Substitutions in a nanobody against the UPF0102 protein CCAX7_44620

The nanobody covered an exposed strand and a neighbouring helix of CCAX7_44620, a UPF0102 protein from Armatimonadota, where hydrophobic side chains lay among charged ones. All structures and changes in binding described here were computed, and none was measured.

Target sequence: MEINRKAVGDAGEADTIAYLESHGYRMVDANVRPFHDMRRGEIDLIGWHGEYLVFIEVKTRRARSASSSLTPAEAVNAPKRRQLLALAEAYLSLHQLDDIPCRFDVVEVIRRRDGSAQITIIPNAFTGDDA

Starting nanobody, numbered sequentially along its chain: QVQLVESGGGLVQAGGSLRLSCAASGSLSGLPRMGWYRQAPGKQRELVAAIFVSGRINYADSVKGRFTLSRDNAKNTVYLQMNSLKPEDTAVYYCNVIGRNDYWGQGTQVTVSS

A model of the two together, with the target as the first chain:
């Protein structure tokens, strides 16, 4: 068994997981490196939503920005999309989860100075064809 | 179907310890997410601790440093060691397992007297 040494006790992550669960997600994994290689990246959060296994990228920003919610293109660039697709494929293979519906969501977390956060879910932010 | 067998609840004085266990049996795919929720009377059910598929553990802030979750993968069993118990920890504790579906135990009462 492997434990992700950098994610233990992250209060911001716990708030994000709680928010997702209050919106019908069943969260099953976090900070996963299917290749066991820091350079090949990690999947931030994984959960079920409806019949879909959902791979979730979390983007944290500070409230000082006047900008509105991210568009899907602003949330995940093409190199990152390709990386996430490879990570997701490896995860599915590791757990013998062939032939199930999957999708990729983005979660935007806007942090305020008082420690609170505004959380926005961008479902189905990209597909395998977008890579 | 997955069946959950919970044990270890009971009455304990403040400052004491209890150890809960939950054994999952039946058709369970992979390494499921397993953990504990609790519900005090008149309150919403809240997360206590969960161990993710990868082994990462997430704790509620109110129990960090006092409770320790562990898992025995060979037995599909999760344990919650509860130390330094407070009256505020009084609740029904529910085992939760996410595998193919979302499964809940029947609950075990933990009562912490002052």

In CDR2, Phe52 rested on the target's Ile17 and Val28 to Ala30, Val53 made a backbone hydrogen bond with Val28, and Ser54 hydrogen-bonded to Asp29. The binder's Arg33 (CDR1) and Arg56 (CDR2) formed salt bridges with Glu21 and Glu13 respectively, and Ile98 (CDR3) lay against the target's Arg26. Each design modified the reference, meaning the best sequence so far, initially this one.

1. Glutamine in place of Phe52, with valine in place of Gly55, was predicted to diminish binding greatly. No reliable pose emerged. Gly55 had made no steady contact, whereas the ring had covered the target's Ile17 and Val28, which a polar amide probably suited poorly.

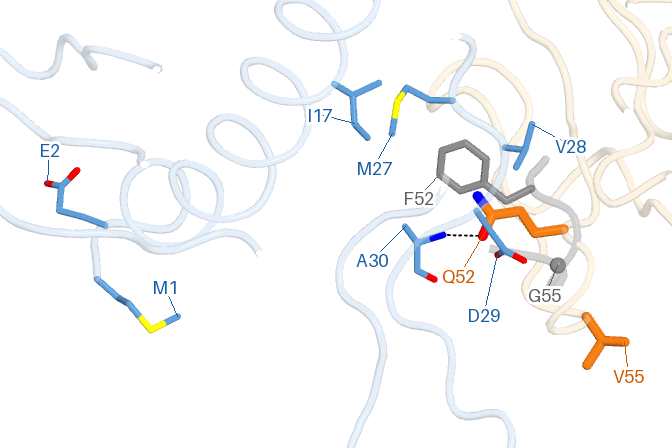
Gln52 and Val55 near target Ile17 and Val28, with old side chains gray, new ones orange and target residues blue. Each close-up shows one of several predicted models, with close polar atoms joined by dashes; the discussion ignores those that don't recur across predictions.

2. With valine in place of Arg33 and tyrosine in place of Ser54, predicted affinity fell steeply. The complex could not be modelled with confidence. Valine could not replace the salt bridge to the target's Glu21, and tyrosine may have been too large beside Asp29.

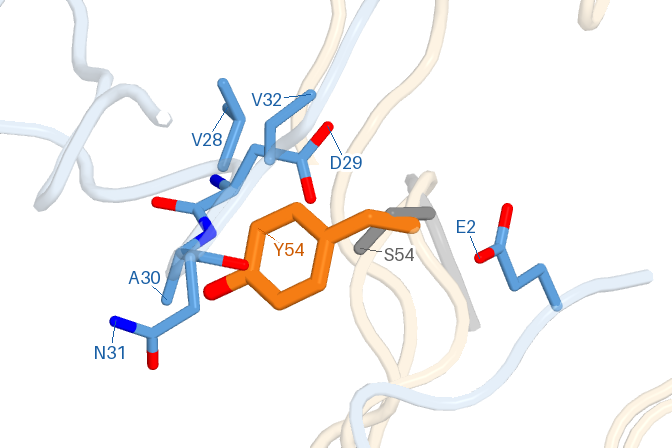
Tyr54 overlaid on the earlier pose, near target Asp29 and Val32.

3. Leucine in place of Val53 and arginine in place of Ser54 were predicted to be very damaging. The binder found no convincing position. Both original residues had hydrogen-bonded to the target strand, and longer side chains may have hindered that close approach, despite arginine's charge complementing the target's Asp29.

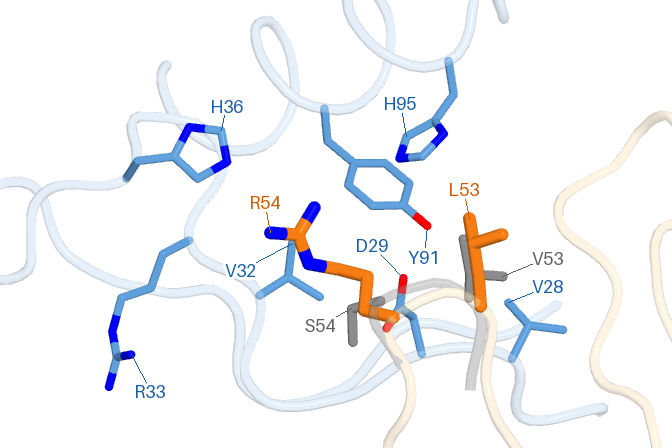
Leu53 and Arg54 near target Val28 and Asp29.

4. Alanine in place of Arg56 and tyrosine in place of Ile98 left predicted binding essentially unchanged. Ala56 touched the target's Val8, giving up the bonds to Glu13 and Asn31, while Tyr98 stayed against Arg26 and hydrogen-bonded to Glu21. Either the lost bonds mattered little or the gains offset them. The reference stayed.

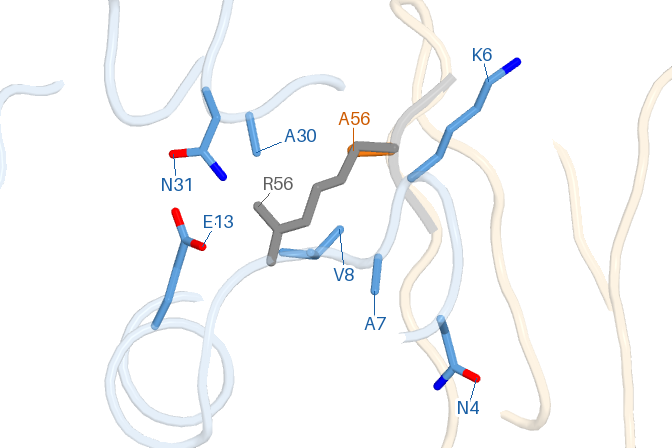
Ala56 near target Val8, Glu13 and Asn31.

5. The design with valine in place of Phe52 and histidine in place of Asn58 was far inferior by the score. The pose shifted, and His58, in CDR2, reached the target's Val8 and Gly9. Val52 lost Ile17 and Ala30, and Arg56 lost its salt bridge. Valine was plausibly too small to do the ring's job.

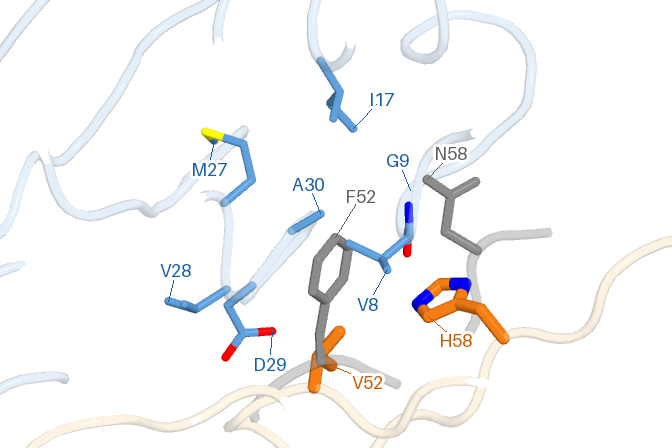
Val52 and His58 near target Val8, Gly9 and Ile17.

6. Predicted binding was sharply reduced by lysine in place of Ser54 and isoleucine in place of Arg100. No dependable pose remained. Arg100, in CDR3, had only grazed the target's Arg26, so the loss of serine's fit against Asp29 seemed the likelier cause.

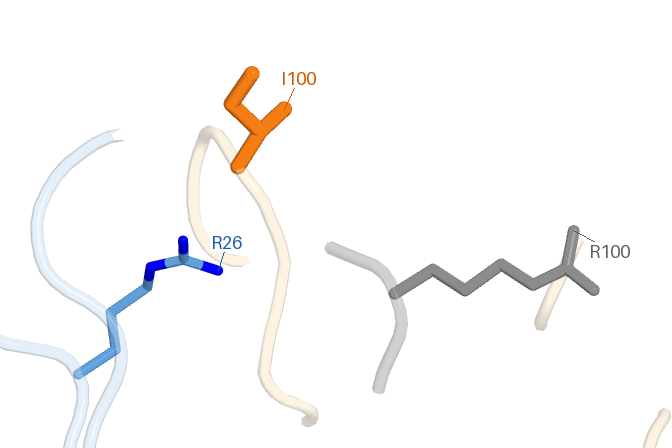
Ile100 overlaid on the earlier pose, beside target Arg26.

7. Threonine in place of Gly55 and serine in place of Asn58 were predicted to be tolerated, with no clear gain. Neither CDR2 position held the target steadily before or after, which probably explained the indifference. The reference was retained.

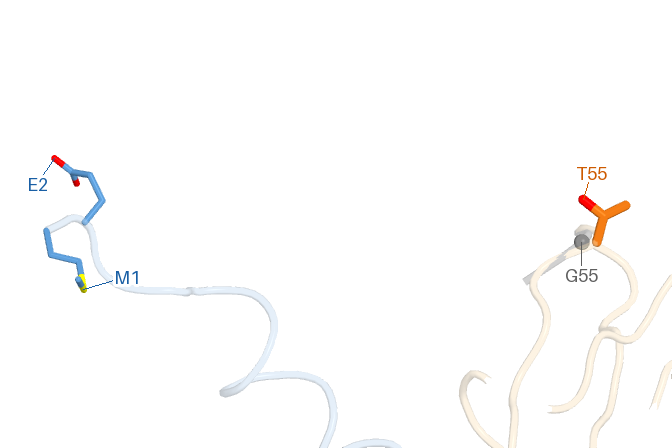
Thr55 near target Met1 and Glu2.

8. Threonine in place of Ser54, with methionine in place of Gly99, was predicted to diminish binding. Thr54 kept the hydrogen bonds to the target's Asp29 and added contact with Val32, while the backbone of Met99, in CDR3, bonded to Trp48. These apparent gains did not explain the decline.

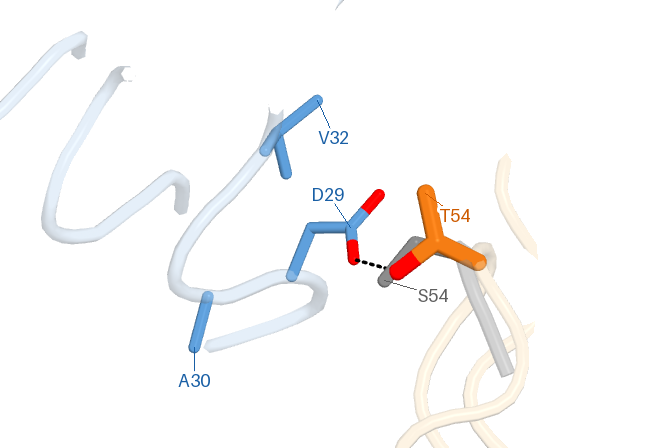
Thr54 beside target Asp29, Ala30 and Val32.

9. Predicted affinity fell a long way with tyrosine in place of Arg33 and leucine in place of Gly55. The pose became uncertain. Arginine had bound the target's Glu21 and the Met27 backbone, a pairing a neutral ring was unlikely to reproduce, though leucine may also have strained CDR2.

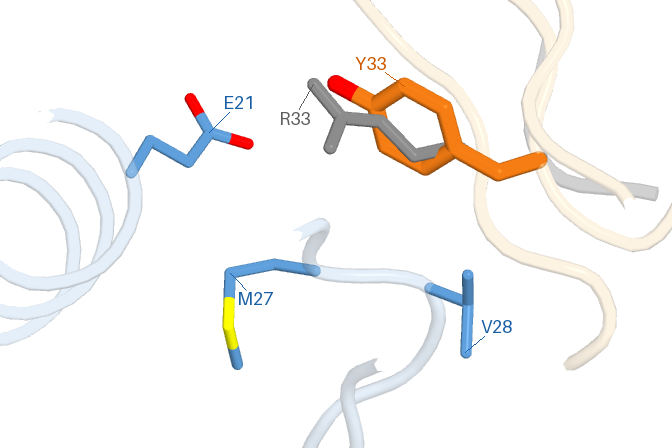
Tyr33 overlaid on the earlier pose, near target Glu21, Met27 and Val28.

10. Isoleucine in place of Leu28 and proline in place of Ile98 were predicted to be highly damaging. No credible complex formed. The binder's Leu28, in CDR1, had lacked steady contacts; proline may have distorted the base of CDR3, where isoleucine had met the target's Arg26.

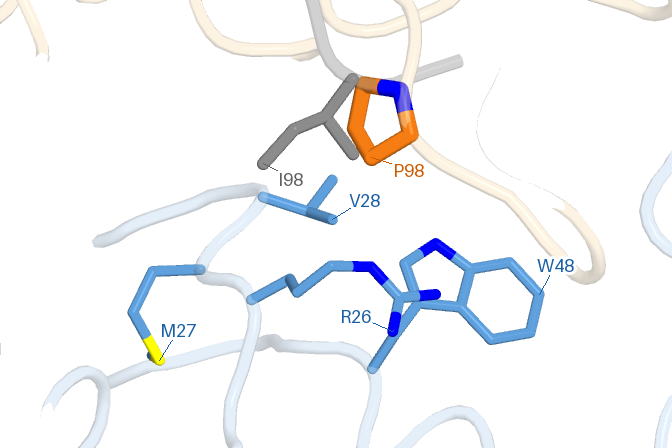
Pro98 near target Arg26 and Trp48.

11. Tyrosine in place of Pro32 and serine in place of Arg56 were predicted to boost binding, and became part of the reference. The pose shifted. Tyr32, in CDR1, brushed the target's Val28 where proline had made no steady contact, and Ser56 traded the bonds to Glu13 and Asn31 for glancing contact with Lys6 and Ala30. Such light contacts hardly explained the gain, which may have come from reseating the binder.

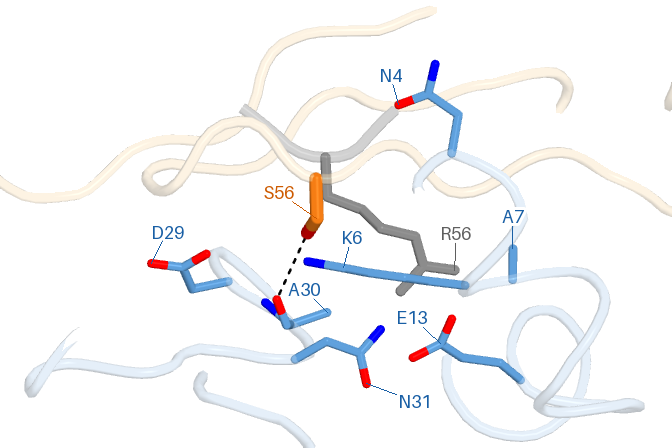
Ser56 near target Lys6, Glu13 and Ala30.

12. With asparagine in place of Val53 and valine in place of Ile98, predicted affinity rose, and both were carried forward. Asn53 lost the packing against the target's Val28 but kept the backbone bond to it and the contact with Asp29. Val98 still met Arg26, and Phe52 gained Met27. A polar side chain may have suited the Asp29 neighbourhood, but neither substitution was tested alone.

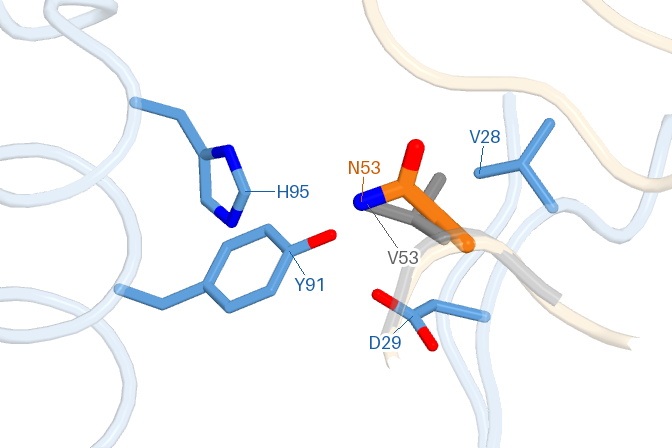
Asn53 beside target Val28 and Asp29.

13. Valine in place of Tyr32 and tyrosine in place of Arg33 made a design far inferior by the score. It had no trustworthy pose. Tyr32 had only skimmed the target's Val28, so losing arginine's bonds to Glu21 and Met27 was again the stronger suspect.

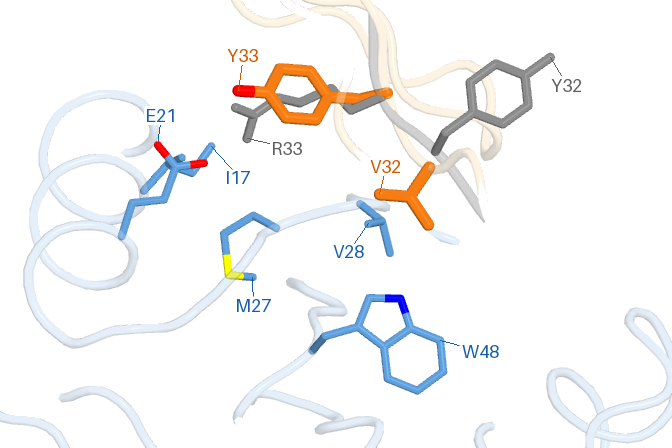
Val32 and Tyr33 overlaid on the earlier pose, near target Glu21 and Val28.

14. Predicted binding was about the same with methionine in place of Gly99 and arginine in place of Asn101, so the reference stood. Met99 exchanged a backbone bond to the target's Arg26 for faint contacts with Arg26, Val28 and Trp48; position 101 remained peripheral. This hinted that Thr54 had been the liability in design 8, although the background differed.

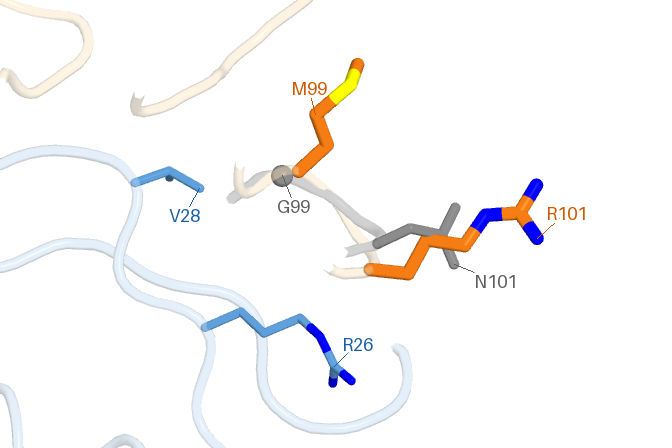
Met99 and Arg101 near target Arg26 and Val28.

15. Arginine in place of Leu31 and aspartate in place of Ser56 were predicted to diminish binding severely. In the reference, this CDR1 leucine nestled among the target's Val28, Leu53, Tyr91, His95 and Leu97. Arginine kept only His95, presumably because its charge suited that hydrophobic patch poorly. Asp56 bonded to the target's Asn31 instead of the Ala30 backbone, and may have been repelled by nearby acids.

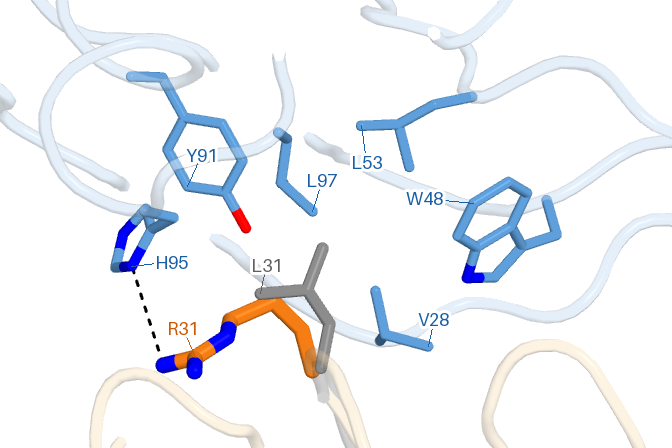
Arg31 near target Val28, Tyr91 and His95.

16. Methionine in place of Leu31 and valine in place of Asn58 were predicted to be advantageous, and both were kept. Met31 retained all of leucine's partners and reached the target's Trp48, while Val58 extended the contact at Ala14 to Glu13. The binder's framework Leu47 also settled against Ala14 and Ile17. Broader nonpolar packing was a likely explanation.

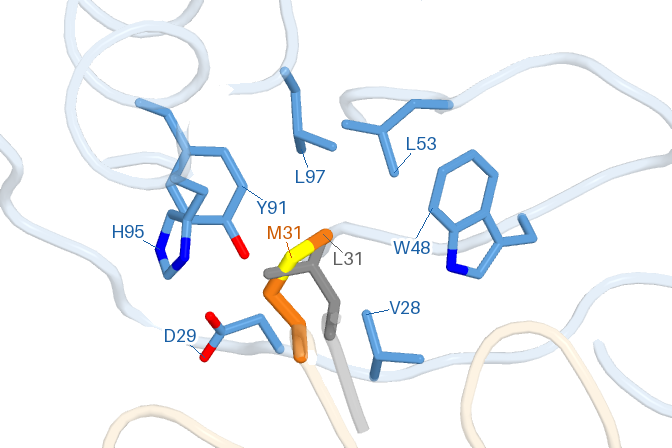
Met31 among target Val28, Trp48, Leu53, Tyr91, His95 and Leu97.

Design 16 was the best overall, far superior to the start by the score and with a confidently predicted interface. It carried Met31, Tyr32, Asn53, Ser56, Val58 and Val98.

Final sequence: QVQLVESGGGLVQAGGSLRLSCAASGSLSGMYRMGWYRQAPGKQRELVAAIFNSGSIVYADSVKGRFTLSRDNAKNTVYLQMNSLKPEDTAVYYCNVVGRNDYWGQGTQVTVSS

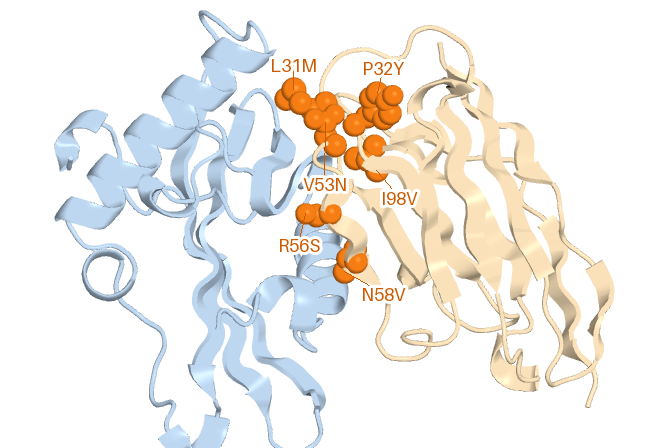
The final complex, target pale blue and binder pale orange, with side chains changed from the start as orange spheres.

Because substitutions came in pairs, the preferences at single positions remained inferences. The predictions favored a binder with Arg33 against the target's Glu21, an aromatic Phe52 over Ile17 and Val28, a backbone bond from position 53 to Val28, and a small Ser54 at Asp29. Around that core they favored a flexible hydrophobic residue at binder position 31, reaching the patch around Trp48 and Tyr91; serine at 56, with no need for the Glu13 salt bridge; and valine at 58 and 98, against Ala14 and Arg26 respectively. They disfavored designs that replaced Arg33 or Phe52, enlarged Ser54, put proline at 98, or combined charges at 31 and 56 as arginine and aspartate.